# Nanobody variants against a Gaiavirus minor tail protein

Target, the Gaiavirus minor tail protein (possibly one domain of it): MRTRTLEVIAPITPDMEVDVLRWLNRESFEIMAEDRGLMVIDYIETELDPKTISRESRELMPDARWVEFKVVCKYQPEIEELLNQHLGRQDD

Starting nanobody, 118 residues: EVQLVESGGGLVQPGGSLRLSCAASGYTSSIDLMGWYRQAPGKGREFVAAISRLGRTLYADSVKGRFTISRDNSKNTVYLQMNSLRAEDTAVYYCAAGGFSRIAKPYWGQGTQVTVSS

Here is the predicted structure of the unmutated complex.
Amino acid sequence: MRTRTLEVIAPITPDMEVDVLRWLNRESFEIMAEDRGLMVIDYIETELDPKTISRESRELMPDARWVEFKVVCKYQPEIEELLNQHLGRQDD
Amino acid sequence: EVQLVESGGGLVQPGGSLRLSCAASGYTSSIDLMGWYRQAPGKGREFVAAISRLGRTLYADSVKGRFTISRDNSKNTVYLQMNSLRAEDTAVYYCAAGGFSRIAKPYWGQGTQVTVSS
Repeated sequence: MRTRTLEVIAPITPDMEVDVLRWLNRESFEIMAEDRGLMVIDYIETELDPKTISRESRELMPDARWVEFKVVCKYQPEIEELLNQHLGRQDD
Repeated sequence: EVQLVESGGGLVQPGGSLRLSCAASGYTSSIDLMGWYRQAPGKGREFVAAISRLGRTLYADSVKGRFTISRDNSKNTVYLQMNSLRAEDTAVYYCAAGGFSRIAKPYWGQGTQVTVSS
């Protein structure tokens, strides 16, 4: 079994906070992950420093806070190339 | 790019039923989850239901047992069957689609109005 961390960065504005968090939550990540052969073993939400967000994005949504959702998954090594094709390579 | 086209909204009496549809087109291989949000006047956008590529579902507590999300065999169209409608279900219903992509944002439809008149 190999481990992979998937990252999703989302803006959360005051008027959409609950709705965004219900879309981007552990359960939704688990059902998407299972479809692709991934087993979720951890789920981490981190509020990002605005300096790490592009100026264009910050100007488009000036009252948003930015949250990174990290989903730690286990998977069989045989699916690595398929995962790279659909999810992209890890850049970190 | 993905385009989402909603249909099926309308005016219905309390206790009635409606069926919403959302057709996705374009680069749909990037979609892992499709679903519905709704927004009533003066309120934030609220999660309603979602369905994964292989048919796993999620529901908001406020609609469990009354609403059913499904997808057809083409896998690019999702439906929201809304039963036992109440006045508080009145809202613009938006289709949304998204995936795991590190930078991906959800795609949104233009919305379809559902009005439950008491």

The site centred on a largely helical stretch of the target from D19 to R36, with hydrophobic W23, F29, I31 and M32 followed by charged E34, D35 and R36. Strand residues L6 to P11 lay alongside. Numbering is sequential along each chain and follows no antibody scheme. All structures and binding effects described here were computed, and none was measured.

## The helical face and its charged end

The first variant carried P106L in CDR3, where proline only grazed target W23. It scored about level with the starting design, which remained the current lead. Leucine packed against target V20 and W23, and binder R102 and A104 gained backbone hydrogen bonds to target I9, without evident benefit.

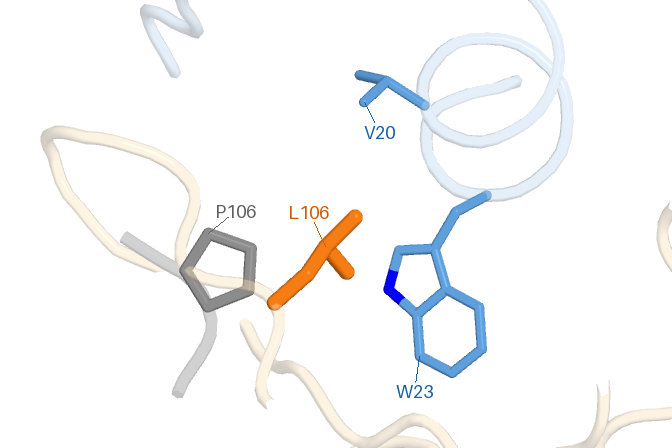
P106L beside target V20 and W23, with the old side chain gray, the new one orange and target residues blue. Throughout, dashed lines are the polar contacts of just the one model drawn; the description keeps to bonds found in a majority of the models.

R56N replaced a CDR2 arginine that lay against target I31 and E34 and formed salt bridges with E34 and D35. Predicted binding was essentially unchanged, and arginine stayed. Asparagine kept the I31 contact and hydrogen-bonded to both acids, suggesting that a neutral donor could stand in for the charge.

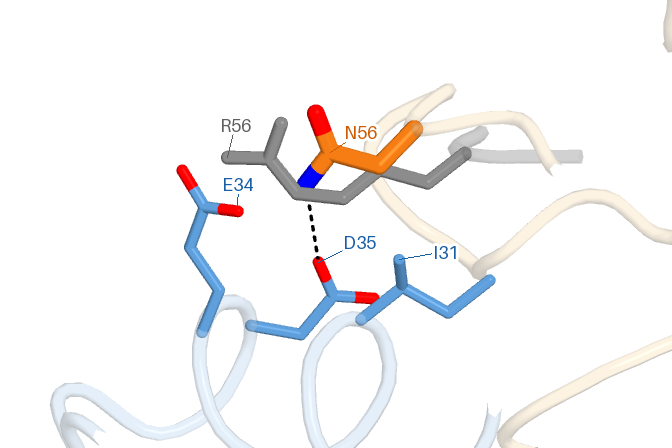
R56N with target I31, E34 and D35.

## CDR3 and the hydrophobic patch

R56H altered the same arginine, together with F100T in CDR3, where phenylalanine sat among target L6, F29, M32, A33 and L87. The pair was predicted to bind more weakly than the current lead and could not be placed reliably. Threonine may have been too small and polar for that patch, though histidine could share the blame.

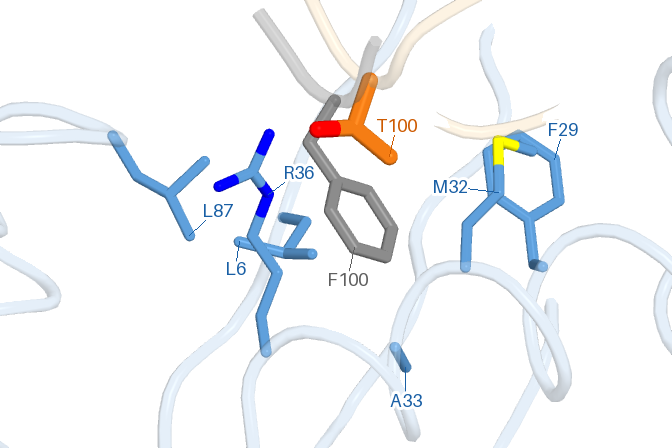
F100T with target L6, F29, M32, A33 and L87.

F100H changed that phenylalanine again, alongside L54I in CDR2, whose leucine touched target D35 and hydrogen-bonded to it through the backbone. This variant scored below the current lead, with an uncertain binding mode. Histidine retained a ring but was more polar, possibly a poor match for these neighbours.

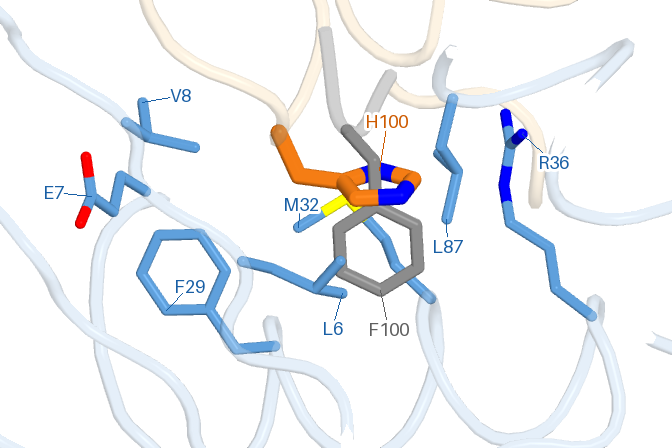
F100H with target L6, V8, F29, M32 and L87.

F100N came with G99D, at the adjacent glycine that brushed target M32. Together they were predicted to impair binding, and no dependable pose emerged. Both put polar groups near hydrophobic surface, where shedding water was probably costly.

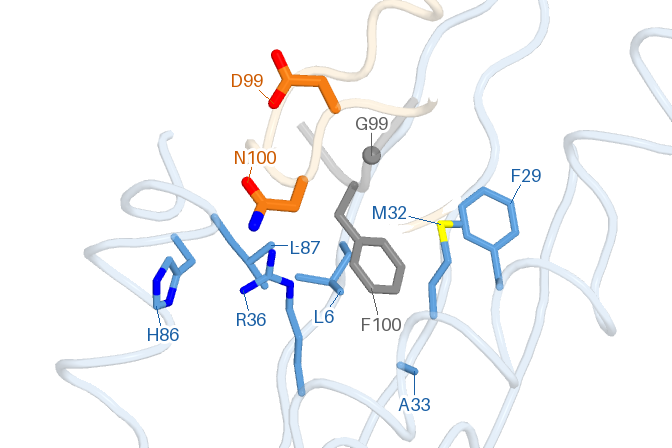
F100N and G99D with target L6, F29, M32 and L87.

Further along CDR3, S101V replaced a serine that skimmed target V8, and R102P removed a salt bridge to target E7. The variant was predicted to bind more tightly and became the current lead. Neither new residue held a steady target contact, so the contacts did not explain the gain. Valine and proline both restrict the backbone and may have stiffened the loop.

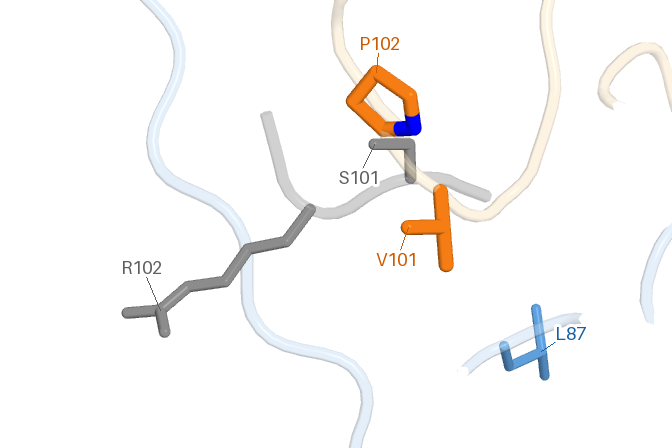
R102P and S101V with target L87.

## Around target M32 and D35

D32L replaced a CDR1 aspartate that touched target M32 and formed a salt bridge with R36. It was paired with F100Y, at the ring in the hydrophobic patch, now also touching target R36. The combination scored far below the current lead and had no trustworthy pose. Losing the charge pair, burying a hydroxyl, or both could have been responsible.

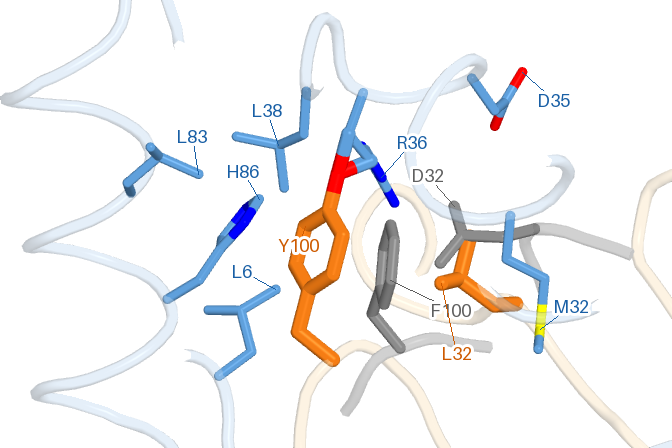
F100Y and D32L with target L6, M32, D35 and R36.

L33W enlarged a CDR1 leucine nestled against target W23, I31 and M32, while L54H changed the leucine on target D35. This variant was predicted to bind much more weakly, and its placement was unresolved. Tryptophan may have overfilled a snug space, although its effect was not isolated.

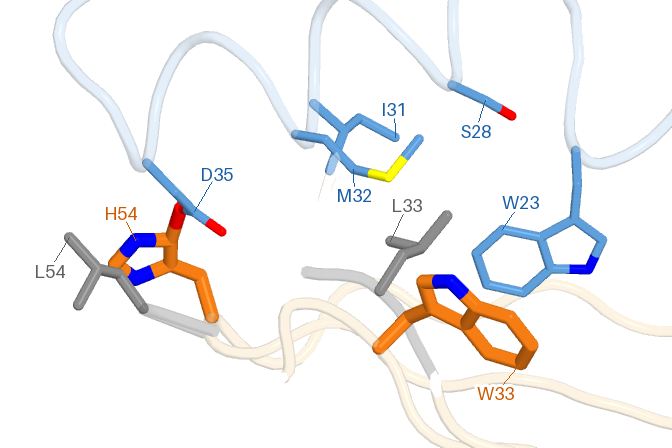
L33W and L54H with target W23, I31, M32 and D35.

L54I was then tested alone at the target D35 contact. It scored below the current lead, with no reliable pose. Since isoleucine matches leucine in size and hydrophobicity, shape probably mattered, perhaps in keeping the backbone presented to D35. This substitution might also have accounted for the earlier loss with F100H.

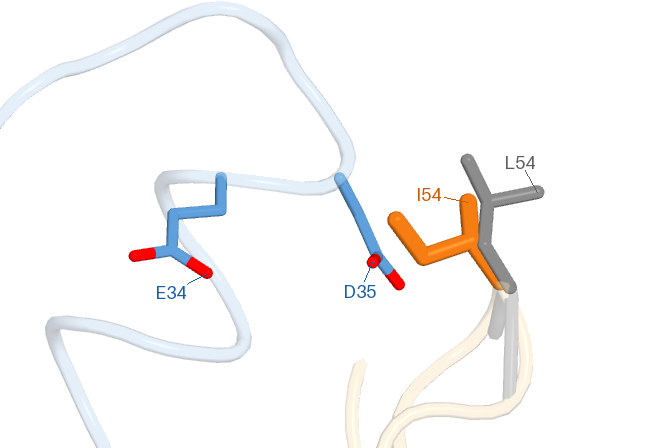
L54I with target E34 and D35.

L58V shortened a CDR2 leucine resting on target E27, S28 and I31, and V101A trimmed a valine with no lasting target contact. The substitutions were predicted to impair binding and left the pose in doubt. Reduced reach at 58 or a looser CDR3 were both plausible causes.

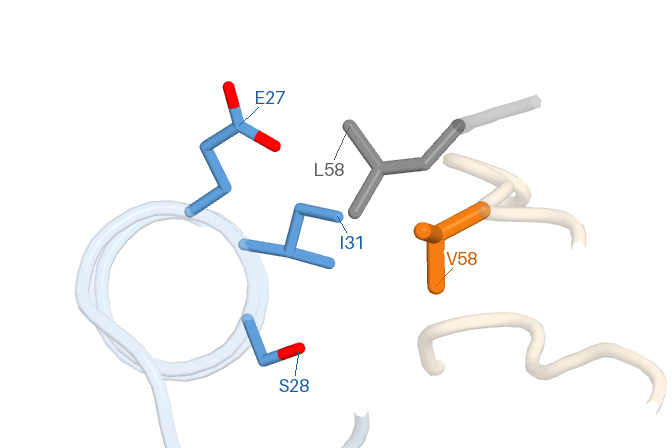
L58V with target E27, S28 and I31.

S30Q, at a CDR1 serine without a steady target contact, accompanied L54N at the leucine on target D35. The variant scored below the current lead and could not be positioned with confidence. This fitted a preference for leucine at 54, without excluding an effect of glutamine.

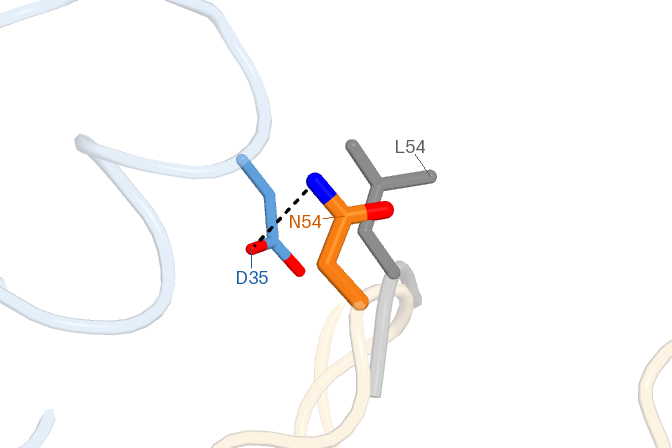
L54N with target D35.

R53Q changed a CDR2 residue whose backbone hydrogen-bonded to target D35, and G98S changed a CDR3 glycine barely in reach of target W23. The pair was predicted to improve binding and was carried forward. Glutamine kept the hydrogen bond, while serine made no steady contact. The pose shifted: binder P102 gained packing on target F29 and a backbone hydrogen bond to Y43, binder F47 left target R22, and binder D32 neared the like-charged target D35. Removing a positive charge near target R36 may have helped, but neither substitution was tested alone.

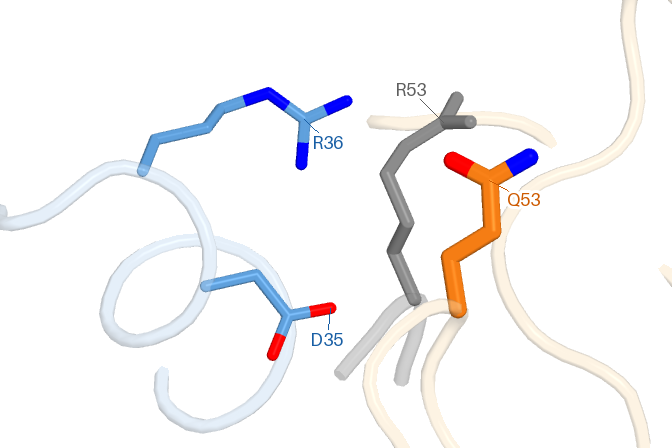
R53Q with target D35 and R36.

## CDR2 and the strand side of the site

S52I replaced a CDR2 serine that touched target I31 and hydrogen-bonded to D35. With it came P102S, at a proline now packed against target V8, F29, Y43, F69 and V71. Predicted binding was much weaker, with no dependable pose. Isoleucine could not supply the hydroxyl, and serine probably lost proline's rigidity and nonpolar fit.

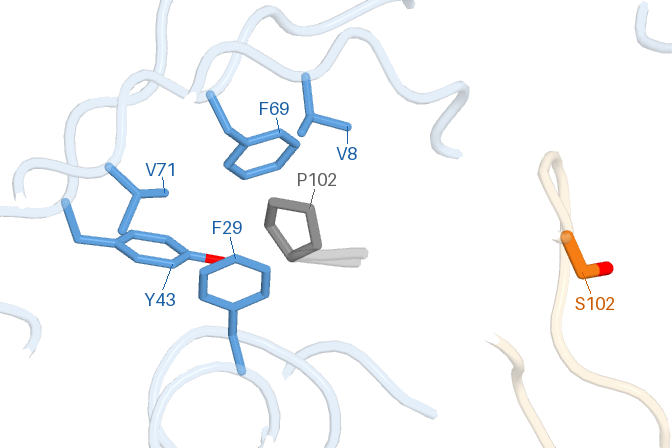
P102S with target V8, F29, Y43, F69 and V71.

P102L changed the same proline, combined with L58P at the leucine on target E27 and I31. This variant scored far below the current lead, and its binding mode was unclear. Proline at 58 may have distorted the binder's strand, while leucine at 102 may have loosened the loop.

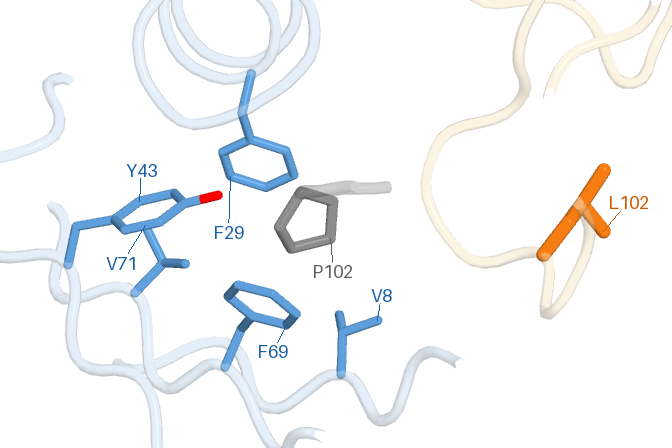
P102L with target V8, F29, Y43, F69 and V71.

L58A shortened that leucine, and P106A replaced a proline that had no steady target contact. The variant was predicted to bind more weakly. Binder A58 still touched target E27 and I31, and A106 reached W23, but binder Q53 lost its hydrogen bond to target D35 and P102 lost hold of target Y43. The smaller residue at 58 may have supported CDR2 less well.

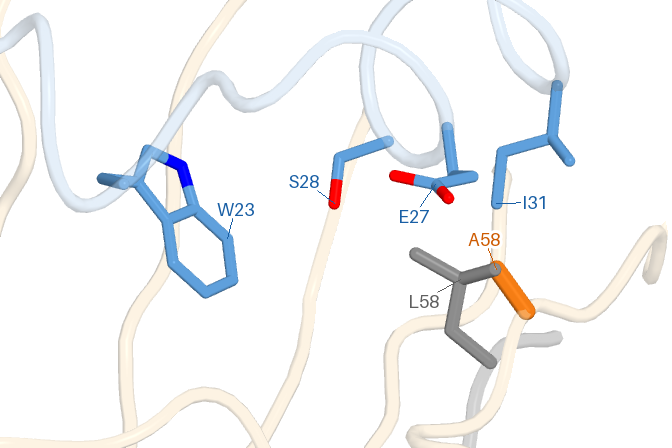
L58A with target W23, E27, S28 and I31.

F100L replaced the ring then lying on target F29, M32, A33 and R36, while I103Y replaced a CDR3 isoleucine on target I12 and F69. The pair scored below the current lead. In a shifted pose, leucine touched target L6, F29, M32 and A33, and tyrosine met W66. Binder Y37 and R45 gained contacts with target D19 and M16 respectively, but binder P102 left target V8 and F29. Hydrophobicity alone may not have sufficed at 100, though tyrosine's share was unknown.

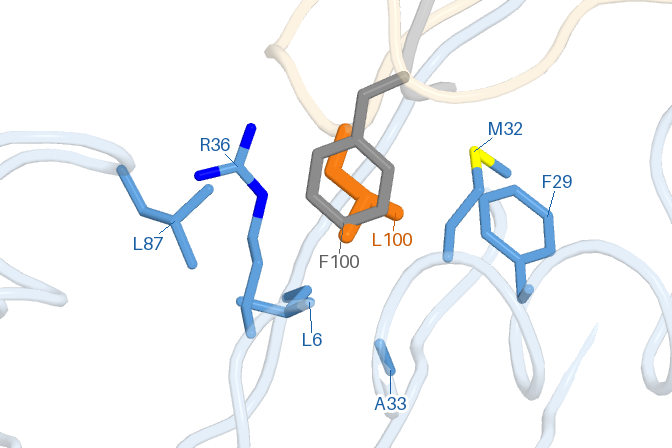
F100L with target L6, F29, M32, A33 and R36.

## Target W23 and the flanks of the site

P106V, alone, changed the proline that still lacked a steady contact. It was predicted to improve binding and became the current lead. Valine packed against target V20, W23 and L24. The pose moved, giving binder Y37 a hydrogen bond to the backbone of target D19 and binder R45 a salt bridge to that residue, while binder P102 lost contacts with target V8, F29 and Y43. Valine probably suited this nonpolar surface, but leucine had brought no gain in an earlier background, so shape or loop context likely mattered too.

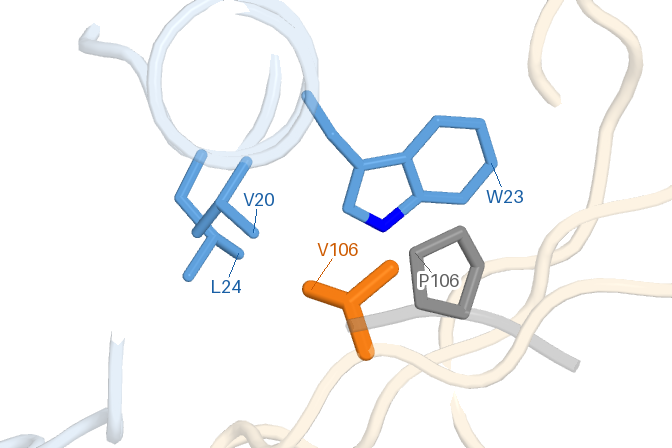
P106V with target V20, W23 and L24.

D32E lengthened the acid that touched target M32, paired with R36 and lay close to the like-charged D35. I103F enlarged an isoleucine now resting on target I9. The variant scored above the current lead and replaced it. Glutamate kept the R36 salt bridge without the close approach to D35, and phenylalanine packed on target P11 and W66. Either could have outweighed the loss of binder R45's salt bridge and binder F100's contacts with target A33 and R36.

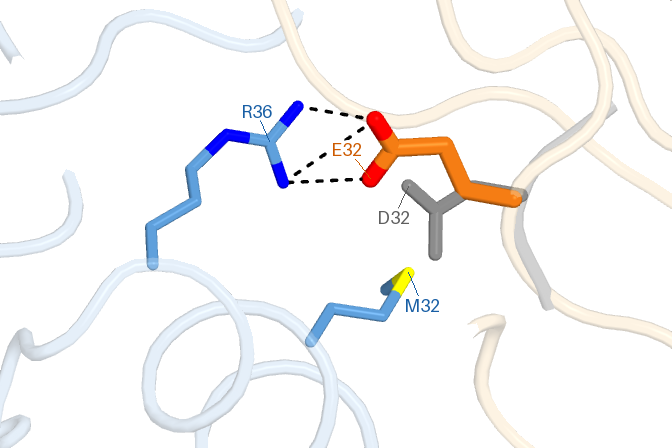
D32E with target M32 and R36.

M34F changed a CDR1 methionine at the fringe of target W23, and A96P changed a CDR3 alanine packed against it. Together they were predicted to impair binding severely and were not kept. Both positions touched W23 much as before. Binder Y37 gained contacts with target R22 and binder R45 regained its salt bridge, but packing was lost on target D19, I31 and V8. The contacts poorly explained so large a drop; strain within the nanobody was one possibility.

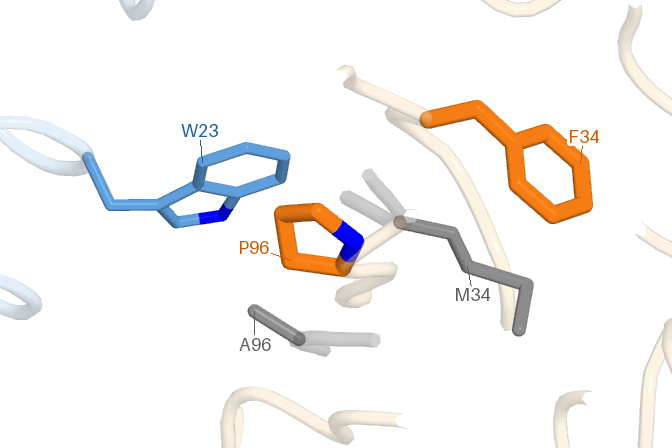
A96P and M34F with target W23.

## What the target favors

The best design carried D32E, R53Q, G98S, S101V, R102P, I103F and P106V. It scored far above the start, with a confidently modelled interface.

Final sequence: EVQLVESGGGLVQPGGSLRLSCAASGYTSSIELMGWYRQAPGKGREFVAAISQLGRTLYADSVKGRFTISRDNSKNTVYLQMNSLRAEDTAVYYCAASGFVPFAKVYWGQGTQVTVSS

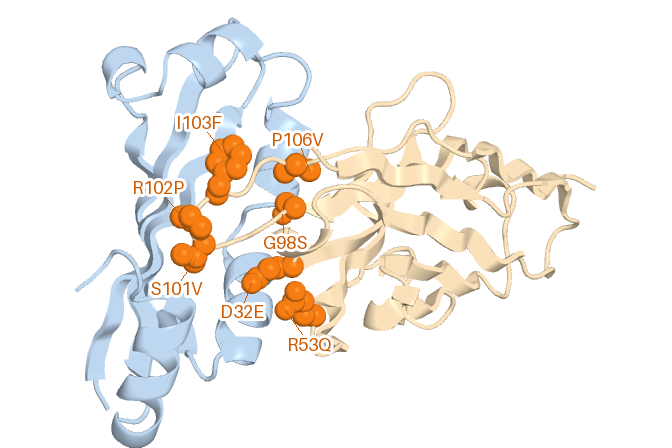
The whole final complex, with the target pale blue, the binder pale orange and side chains that differ from the start as orange spheres.

The predictions favored surrounding target W23 with binder L33, Y37, F47, small residues at 96 and 98, and valine at 106. They favored phenylalanine at binder 100 against target L6, V8, F29 and M32; every replacement lost, though always beside another substitution. In the final model, binder P102 and A104 made backbone hydrogen bonds to target I9, flanked by V101 on target L6 and L87 and F103 on target P11 and W66.

At the charged end, the predictions favored an acid at binder 32 for target R36, and hydrogen bonds to target D35 from binder S52 and the backbones of Q53 and L54. Arginine or asparagine served at 56, and leucine was preferred at 54 and 58. Mostly on the evidence of paired substitutions, they argued against polar groups at binder 100, extra bulk at 33, 34 or 52, smaller residues at 58, and proline at 58 or 96.